# Substitutions in an antibody Fv against a PaaI family thioesterase

The target is a PaaI family thioesterase from Pseudomonadota: MDRPVPPEGWKAMEFPGLIGRLGPLLSQRNGDGWRYGLVVEPMHTNVLGIVHGGTLMTLLDQTATLEAVWRTRERSIVTISMTTRFLGAGRLGDLLVGEGRLTKVTRSLIFLEAAISAGGEPVADASVIMKRTGTGGKE

The starting Fv, with each chain numbered sequentially: VH: EVQLLESGGGLVQPGGSLRLSCAASGFTLNSRIMGWVRQAPGKGLEWVSSIITRAGYTYYADSVKGRFTISRDNSKNTLYLQMNSLRAEDTAVYYCAKIAVPGSKNDKGYWGQGTLVTVSS VL: DIQMTQSPSSLSASVGDRVTITCRASQYIGIMLNWYQQKPGKAPKLLIYSTSILQSGVPSRFSGSGSGTDFTLTISSLQPEDFATYYCQQLGTPKFTFGQGTKVEIK

Predicted structure:
């Protein structure tokens, strides 16, 4: 079983489920935050050989989730809305880089922007809304 | 002009080691899929190993896994194949290649001219 | 691993003939297939990538088609310089395996 060594400056993250199967997801410290990476392998591509829209949406969702957890320390969250734009093709062998930005936090909602690039060029972005679960006690 | 130039082949005894090099010119190795392909005398092409050069992710044929190591130095625009524990069945011409991938109208595949590796006592 | 099976193993044809070579993948690979030509004593060269896209400089008599598991290379009018062995290669998995080759001999 081949286990890839992360690119210089990146660390592999361990996740169960979908992310682990598509992974390894990579992380890199970026200022006071993080950015995330995925190396494109054949399993990430569609029948046309470019990165599947579903792969991009999965990476956008995970990027937003990790940014939300990092900034708010809330781990009990679910995505309730994601509006995605597909801006360019990712290709086999690209390093996809995801960055998230928290835009607003309310009592029950977290609003984020997430973007994916390859080699500095835009590939996809999304506006994301997450809901805090199991913590919303009333007064 | 694009060129891939292999070197480092030669005669080696079973159990020995060789390191092949592939110098690329006319394109930047970074963010390419590169590979080694071999051809035994009178036989077809056999994929040996590939690397995603930006990320350093490597893949190997089962027949060479654990014995061969592909690597690159992007600053020298050079690909390598370290071959250890060589066997007679590793005797072949070894080609360095850039693999053309879907999704780019301008992608191109290139091959070197090959370097002969002979494993014989 | 994905196994690639080419057919026929060899063929003889005359200048001007239409030649068809097939390649079958053991698993679905979409359009992730390249075709190569190798002349005796020479390195291979890329003819077609992504099933049907000709590399620049390749004559238009070469064409590729197919998807999924079944792929075809066609030479519409065989020329003397087309005497060579032809290989398919899949990129549907990271182990980019080749077919066993088809030798085209000109009568």
């Amino acid at each position: 079983m081949d286990r890839p060594v992360p690119p210089e400056g990146w660390k592999a993250m361990e996740f169960p489920g979908l992310i682990g199967r598509l992974g390894p997801l990579l992380s890199q410290r970026n200022g006071d935050g993080w950015r995330y990476g995925l190396v494109v392998e054949p399993m990430h591509t569609n029948v046309l050989g470019i990165v599947h829209g579903g792969t991009l949406m999965t990476l956008l969702d995970q990027t937003a989730t990790l940014e939300a957890v990092w900034r708010t320390r809330e781990r009990s969250i679910v995505t309730i809305s994601m509006t995605t734009r597909f801006l360019g093709a990712g290709r086999l062998g690209d390093l996809l880089v995801g960055e998230g930005r928290l835009t607003k936090v309310t009592r029950s909602l977290i609003f984020l922007e997430a973007a994916i690039s390859a080699g500095g060029e835009p590939v996809a972005d999304a506006s994301v809304i997450m809901k805090r679960t199991g913590t919303g006690g009333k007064e | 002009e694009v060129q891939l130039l292999e070197s480092g082949g030669g005669l080696v005894q079973p159990g020995g080691s060789l390191r092949l090099s592939c110098a690329a010119s006319g394109f930047t190795l970074n963010s390419r899929i590169m590979g080694w392909v071999r051809q035994a005398p009178g036989k077809g092409l056999e994929w040996v190993s590939s690397i995603i050069t930006r990320a350093g992710y490597t893949y190997y044929a089962d027949s060479v896994k654990g014995r061969f190591t592909i690597s690159r130095d992007n600053s020298k625009n050079t690909l390598y194949l370290q071959m250890n524990s060589l066997r007679a069945e590793d005797t072949a011409v070894y080609y360095c290649a850039k693999i053309a991938v879907p999704g780019s109208k301008n992608d191109k595949g290139y091959w070197g001219q090959g370097t002969l590796v002979t494993v014989s006592s | 691993d994905i196994q690639m099976t080419q057919s026929p193993s060899s063929l003889s044809a005359s200048v001007g003939d239409r030649v068809t070579i097939t390649c079958r993948a053991s698993q679905y690979i979409g359009i992730m297939l390249n075709w190569y030509q190798q002349k005796p004593g020479k390195a291979p060269k890329l003819l077609i990538y992504s099933t049907s896209i000709l590399q620049s400089g390749v004559p238009s008599r070469f064409s590729g088609s197919g998807s999924g598991t079944d792929f075809t290379l066609t030479i519409s009018s065989l020329q003397p310089e087309d005497f060579a062995t032809y290989y398919c290669q899949q990129l549907g998995t990271p182990k980019f395996t080749f077919g066993q080759g088809t030798k085209v001999e000109i009568k």

All structures and binding changes described here are computational predictions, and none has been checked by experiment.

## Light Gly92 to leucine

Leucine in place of light Gly92, in CDR-L3, is predicted to weaken binding relative to the starting design. Neither molecule can be placed reliably on the target, so there are no contacts to explain the difference. The starting design remains the running best.

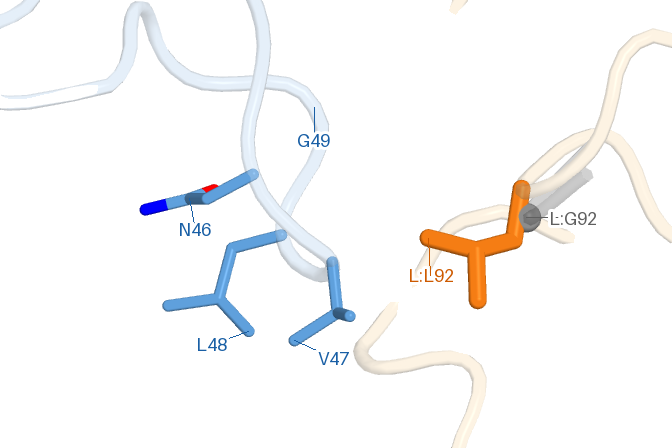
Leucine (orange) in place of light Gly92 (gray), with target Asn46, Val47, Leu48 and Gly49 in blue and the old binder laid onto the new pose. Here and below, any dashes link polar atoms that lie close in one sampled model; the description keeps to bonds found in a majority of the models.

## Heavy Ser104 to tyrosine, light Leu91 to isoleucine

With tyrosine in place of heavy Ser104 and isoleucine in place of light Leu91, predicted binding weakens. One substitution adds an aromatic ring to CDR-H3, and the other moves a side-chain branch closer to the CDR-L3 backbone. The binding geometry is still uncertain, so the cause is unclear, and neither is kept.

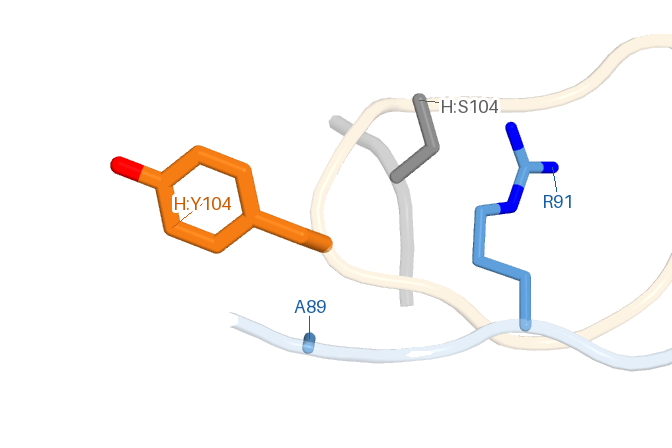
Tyrosine in place of heavy Ser104, with target Ala89 and Arg91.

## Heavy Ile52 to valine, light Pro94 to leucine

This mutant has valine in place of heavy Ile52 and leucine in place of light Pro94, and it is predicted to bind more weakly. Valine shortens a CDR-H2 side chain while keeping its beta branch, and leucine lifts proline's backbone restraint in CDR-L3. No dependable interface emerges to show which matters, and both are dropped.

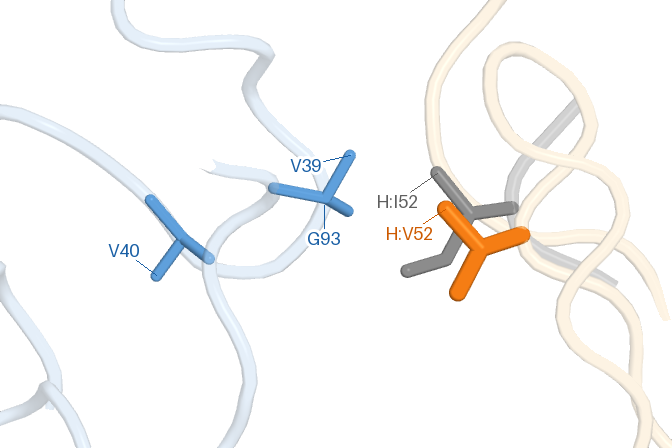
Valine in place of heavy Ile52, with target Val39, Val40 and Gly93.

## Heavy Tyr57 to arginine, heavy Val101 to isoleucine

Putting arginine in place of heavy Tyr57 and isoleucine in place of heavy Val101 is predicted to weaken binding. CDR-H2 trades an aromatic ring for a flexible positive side chain, while CDR-H3 gains a little hydrophobic bulk. With the Fv's placement unresolved, contacts cannot account for the result, and the starting design stands.

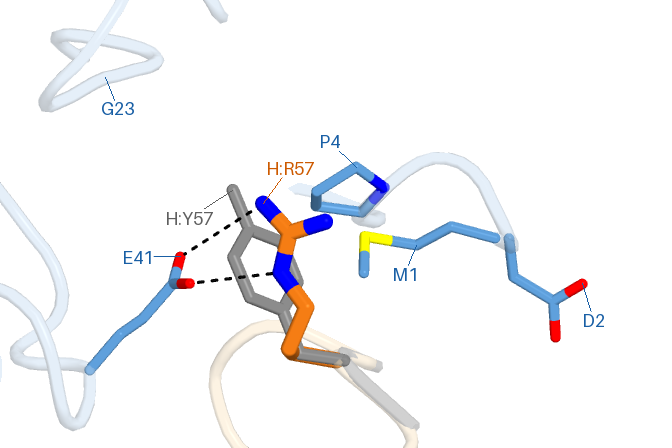
Arginine in place of heavy Tyr57, with target Met1, Asp2, Pro4, Gly23 and Glu41 and the old binder laid onto the new pose.

## Heavy Ile52 to leucine

Leucine in place of heavy Ile52 is predicted to strengthen binding greatly. The Fv now adopts a well-defined position, with this CDR-H2 leucine lying against Gly93 in a target strand.

Glycine has no side chain, so it leaves backbone surface open to a neighbor of suitable shape. Leucine and isoleucine are isomers, but isoleucine branches at the beta carbon, as does the valine tried earlier. A reasonable inference is that branching farther out fits this spot better, although one contact hardly explains so large a gain. This mutant becomes the running best.

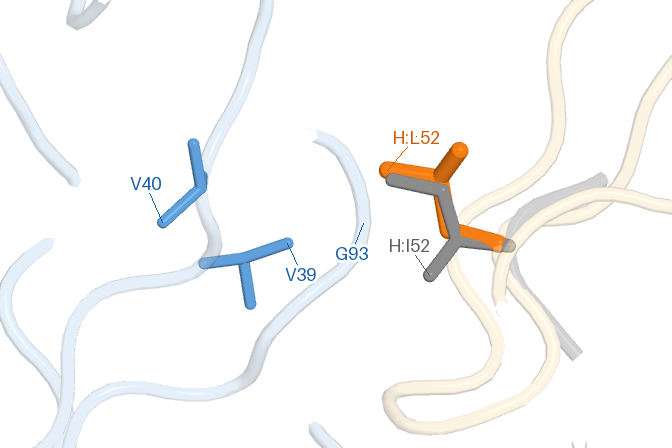
Leucine in place of heavy Ile52, with target Val39, Val40 and Gly93.

## Heavy Thr53 to isoleucine, heavy Arg54 to serine, light Ile31 to asparagine

Isoleucine in place of heavy Thr53, serine in place of heavy Arg54 and asparagine in place of light Ile31 are together predicted to weaken binding. In CDR-H2, position 53 makes no consistent contact either way, while position 54 exchanges a salt bridge to target Asp94 for a hydrogen bond to the target Gly93 backbone. In CDR-L1, asparagine keeps isoleucine's contact with target Leu48 and adds hydrogen bonds to the backbone of target Val47, Leu48 and Gly49.

Heavy Ala55 also reaches target Pro7, and heavy Tyr57 reaches target Glu41. The lost salt bridge, or the cost of stripping water from polar groups, may outweigh these additions. None of the substitutions is kept.

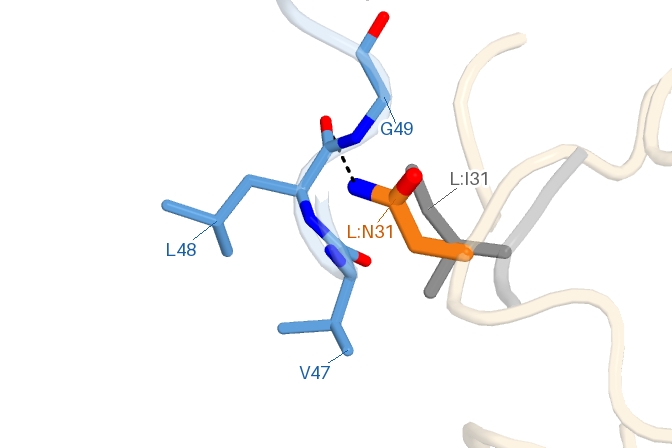
Asparagine in place of light Ile31, with target Val47, Leu48 and Gly49.

## Heavy Arg54 to alanine, heavy Tyr57 to tryptophan

Combining alanine in place of heavy Arg54 with tryptophan in place of heavy Tyr57 leaves predicted binding about the same. Tyrosine covers target Pro4 and Val39. The larger indole keeps both and extends to target Pro24 and Glu41, and the tryptophan also hydrogen-bonds to the target Val5 backbone.

Alanine, however, gives up the salt bridge to target Asp94 and only grazes target Gly93 and Leu95. Heavy Arg32 loses its own bridge to that aspartate and its contacts with target Arg91 and Gly93, though heavy Ile33 picks up the glycine. Gains and losses plausibly cancel, and the running best is unchanged.

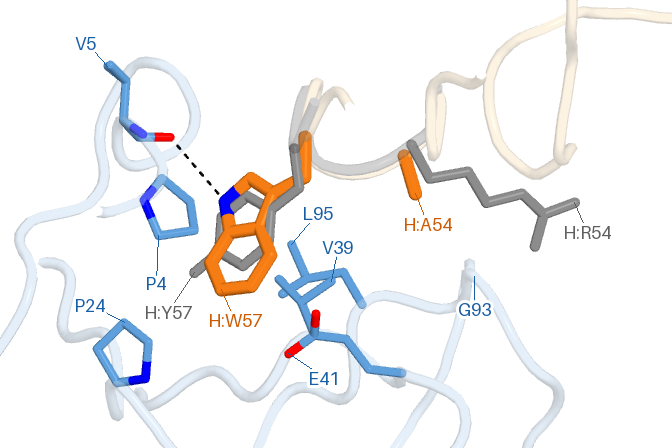
Tryptophan in place of heavy Tyr57 and alanine in place of heavy Arg54, with target Pro4, Val5, Pro24, Val39, Glu41, Gly93 and Leu95.

## Heavy Tyr57 to tryptophan, heavy Lys105 to arginine, light Pro94 to leucine

Tryptophan in place of heavy Tyr57, joined by arginine in place of heavy Lys105 and leucine in place of light Pro94, is predicted to strengthen binding. Tryptophan makes the same broad contacts and backbone hydrogen bond as before. Light Leu94 retains proline's contact with Pro42 in a target helix and also reaches target Leu92, spanning two nonpolar side chains. In CDR-H3, heavy Arg105 rests against target Arg91, where lysine had no lasting contact, though this brings like charges together.

Heavy Arg32 again loses its contacts, while heavy Ile33 gains target Gly93 and heavy Arg54 gains target Leu95. Wider hydrophobic coverage probably helps, but no single substitution can take the credit. All three enter the running best.

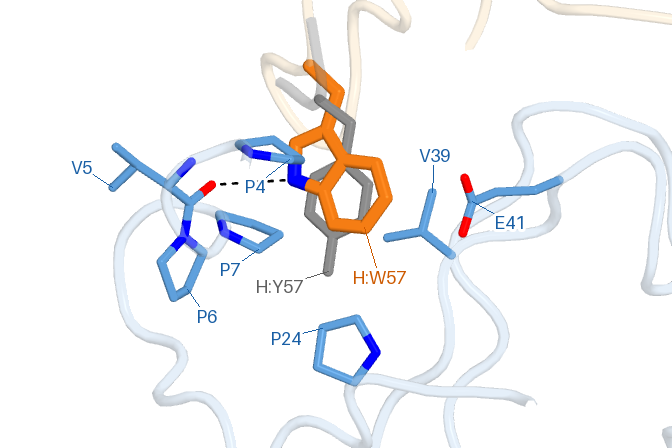
Tryptophan in place of heavy Tyr57, with target Pro4 through Pro7, Pro24, Val39 and Glu41.

## Heavy Trp57 to aspartate, heavy Asp107 to proline

Predicted binding weakens sharply with aspartate in place of heavy Trp57 and proline in place of heavy Asp107. In the running best, the tryptophan covers a proline-rich patch, and heavy Asp107 in CDR-H3 forms a salt bridge with target Arg91. The mutant has no reliable placement. A small acid probably suits that largely nonpolar patch poorly, especially near target Glu41, and proline cannot supply the salt bridge. Both are discarded.

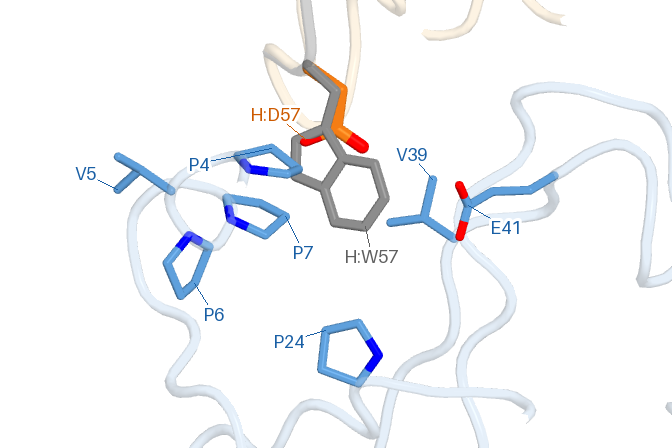
Aspartate in place of heavy Trp57, laid onto the earlier design's pose, with target Pro4 through Pro7, Pro24, Val39 and Glu41.

## Heavy Pro102 to tyrosine, light Tyr28 to aspartate

Tyrosine in place of heavy Pro102, paired with aspartate in place of light Tyr28, is predicted to weaken binding greatly. The CDR-H3 proline sits against target Gly49, whereas tyrosine lies on the flanking Leu48 and Ile50. In CDR-L1, a glancing contact with target Val47 disappears, and heavy Ile33 also loses target Gly93.

Proline may hold the loop in a shape that fits closely over the glycine, but these modest contact changes do not fully explain the drop. The running best keeps both original residues.

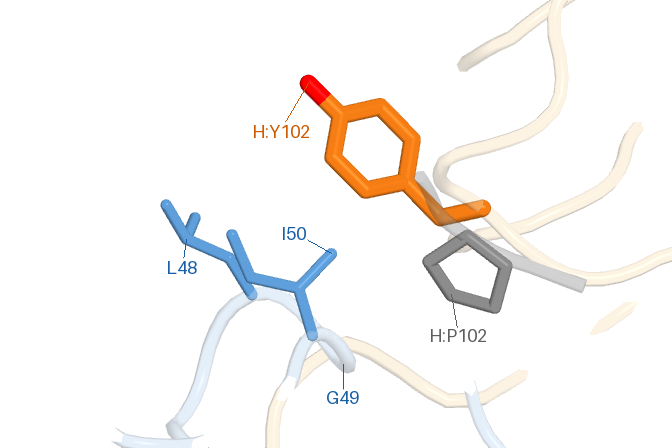
Tyrosine in place of heavy Pro102, with target Leu48, Gly49 and Ile50.

## Heavy Arg54 to tryptophan, heavy Trp57 to tyrosine

A mutant carrying tryptophan in place of heavy Arg54 and tyrosine in place of heavy Trp57 is predicted to bind far more weakly. It removes the arginine lying on target Leu95 and the indole covering the proline-rich patch, and its own position on the target is uncertain. Earlier designs dock well with heavy Tyr57, so rigid bulk at position 54 is a suspect, though it is not tested alone. Neither substitution carries forward.

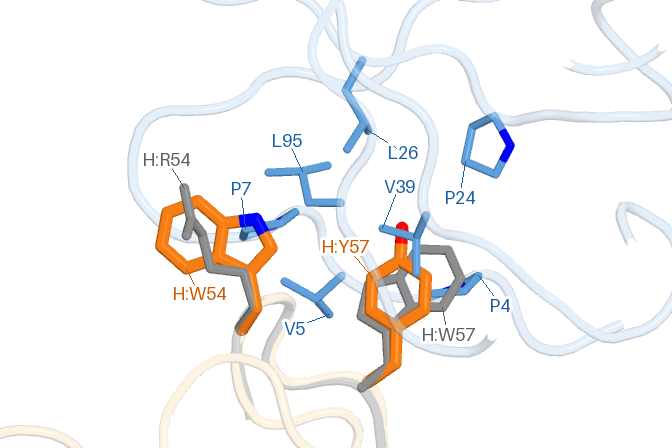
Tyrosine in place of heavy Trp57 and tryptophan in place of heavy Arg54, with target residues including Pro4, Pro24, Val39 and Leu95.

## Heavy Pro102 to isoleucine, heavy Gly103 to methionine, light Leu94 to asparagine

Isoleucine in place of heavy Pro102, methionine in place of heavy Gly103 and asparagine in place of light Leu94 are predicted to weaken binding severely. Beforehand, the proline meets target Gly49, the glycine brushes target Ile50 and Arg91, and the leucine spans target Pro42 and Leu92. Afterward, no contacts can be assigned with confidence. Replacing the proline and glycine may reshape CDR-H3, while asparagine offers a polar amide to a nonpolar surface. The running best stands.

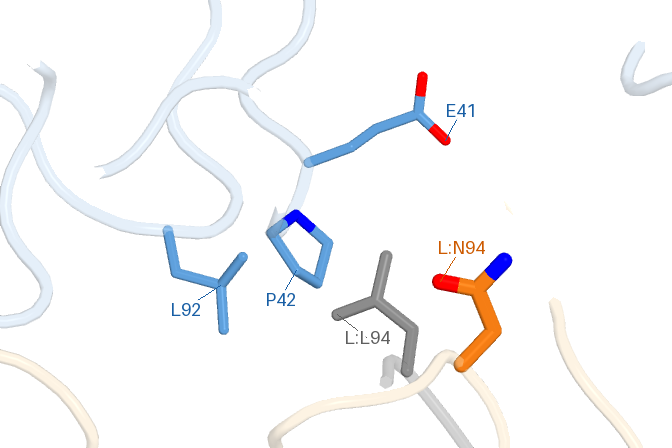
Asparagine in place of light Leu94, laid onto the earlier design's pose, with target Glu41, Pro42 and Leu92.

## Light Leu91 to tryptophan, light Leu94 to isoleucine

With tryptophan in place of light Leu91 and isoleucine in place of light Leu94, binding is predicted to weaken a great deal. Both CDR-L3 leucines face target Pro42 and Leu92, the first only lightly, and the mutant loses its defined binding geometry. Since both replacements are hydrophobic, shape is the likelier problem: the indole may crowd the site, or the beta branch may fit poorly. Both leucines stay.

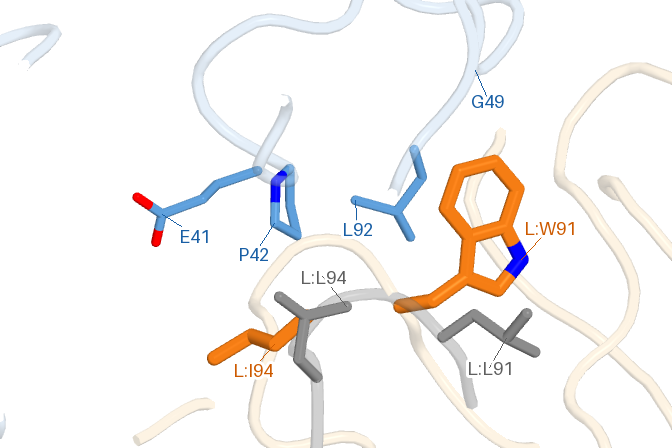
Isoleucine in place of light Leu94 and tryptophan in place of light Leu91, with target Glu41, Pro42, Gly49 and Leu92.

## Heavy Arg54 to alanine, heavy Ser104 to aspartate

Alanine in place of heavy Arg54 and aspartate in place of heavy Ser104 are together predicted to strengthen binding. Serine has no stable partner on the target, whereas aspartate forms a salt bridge with target Arg91. Alanine trades arginine's packing against target Leu95 for a light touch on that residue and Gly93, and heavy Tyr59 gains contact with target Met1.

The salt bridge is an appealing explanation, since an acid could also offset the nearby charge of heavy Arg105. The two effects are not separated, however, and both substitutions join the running best.

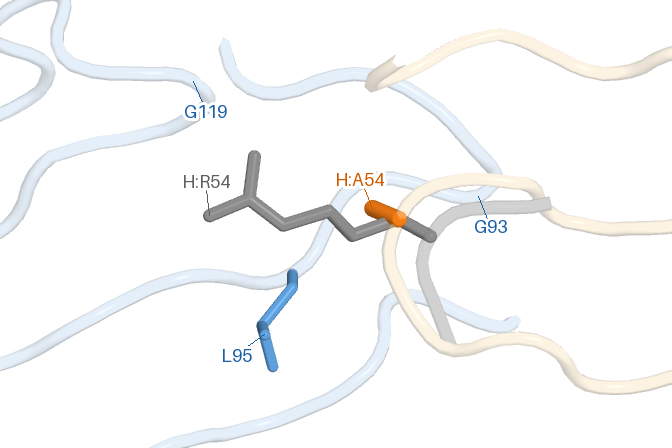
Alanine in place of heavy Arg54, with target Gly93, Leu95 and Gly119.

## Heavy Gly103 to tyrosine

Tyrosine in place of heavy Gly103 is predicted to leave binding essentially unchanged. Where glycine only skims target Ile50 and Arg91, tyrosine lies against the isoleucine and hydrogen-bonds through its backbone to the arginine. Heavy Arg105 gains packing with target Arg91, as does light Leu91 with target Leu92.

In exchange, the heavy Asp104 salt bridge and the contact between heavy Tyr59 and target Met1 disappear. There seems to be room for a ring, but no net benefit, so glycine stays.

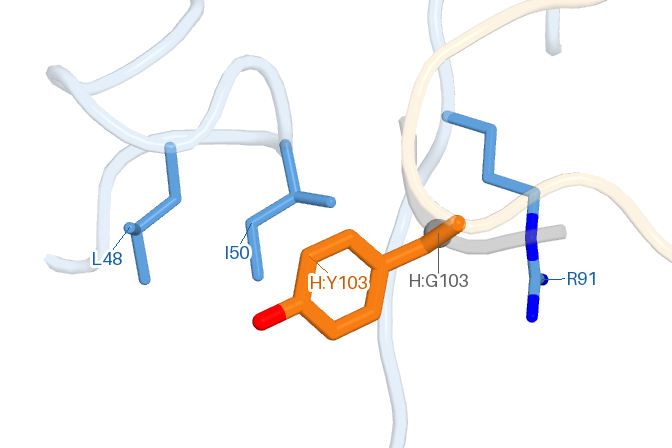
Tyrosine in place of heavy Gly103, with target Leu48, Ile50 and Arg91.

## Heavy Ala54 to serine, heavy Trp57 to tyrosine

Serine in place of heavy Ala54 with tyrosine in place of heavy Trp57 is predicted to weaken binding. Serine remains at the fringe of target Gly93 and Leu95, adding only a faint contact with target Asp94. Tyrosine retains target Pro4 and Val39 but loses Pro24, Glu41 and the hydrogen bond to the Val5 backbone. Heavy Tyr59 also leaves target Met1. The smaller aromatic footprint is the likelier cause, and neither substitution is adopted.

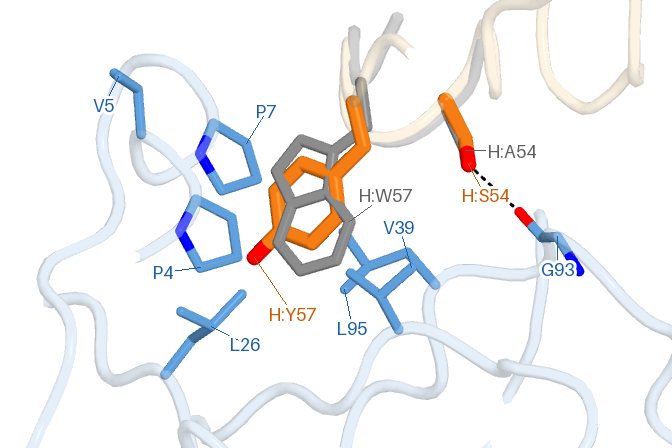
Tyrosine in place of heavy Trp57 and serine in place of heavy Ala54, with target residues including Pro4, Val5, Val39, Gly93 and Leu95.

## What this target wants from a binder

The best design overall carries heavy Leu52, Ala54, Trp57, Asp104 and Arg105, plus light Leu94. It has a confidently modelled interface and is predicted to bind far more strongly than the starting Fv.

Its sequence is: VH: EVQLLESGGGLVQPGGSLRLSCAASGFTLNSRIMGWVRQAPGKGLEWVSSILTAAGWTYYADSVKGRFTISRDNSKNTLYLQMNSLRAEDTAVYYCAKIAVPGDRNDKGYWGQGTLVTVSS VL: DIQMTQSPSSLSASVGDRVTITCRASQYIGIMLNWYQQKPGKAPKLLIYSTSILQSGVPSRFSGSGSGTDFTLTISSLQPEDFATYYCQQLGTLKFTFGQGTKVEIK

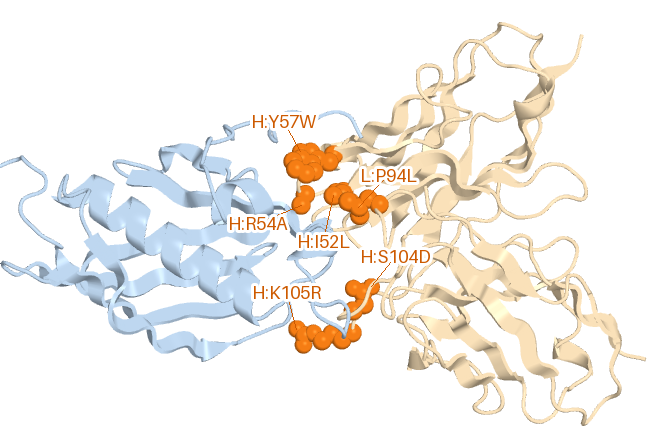
The final complex, with the target pale blue, the binder pale orange and the side chains that differ from the start as orange spheres.

The predictions favor closely fitted hydrophobic side chains around target Leu92 and Gly93. Leucine at heavy 52 has the clearest support, as the only gain from a lone substitution. Heavy Ile33 and Val101 share this surface, and light Leu94 links it to target Pro42. At heavy 57, the models prefer tryptophan, which covers target Pro4, Pro24, Val39 and Glu41 and hydrogen-bonds to the Val5 backbone. Heavy Ala55 and Tyr59 flank it, on target Val39 and Met1.

An acid at heavy 104 facing target Arg91 is favored together with a small alanine at heavy 54. Along target Leu48 and Gly49, the best design retains nonpolar contacts from light Ile31, light Met32 and heavy Pro102.

The predictions argue against aspartate at heavy 57, tryptophan at heavy 54 or light 91, asparagine or isoleucine at light 94, and replacing heavy Pro102 or Asp107, although each warning comes from combined substitutions. They also give little reward for new contacts that arrive at the expense of existing packing or salt bridges.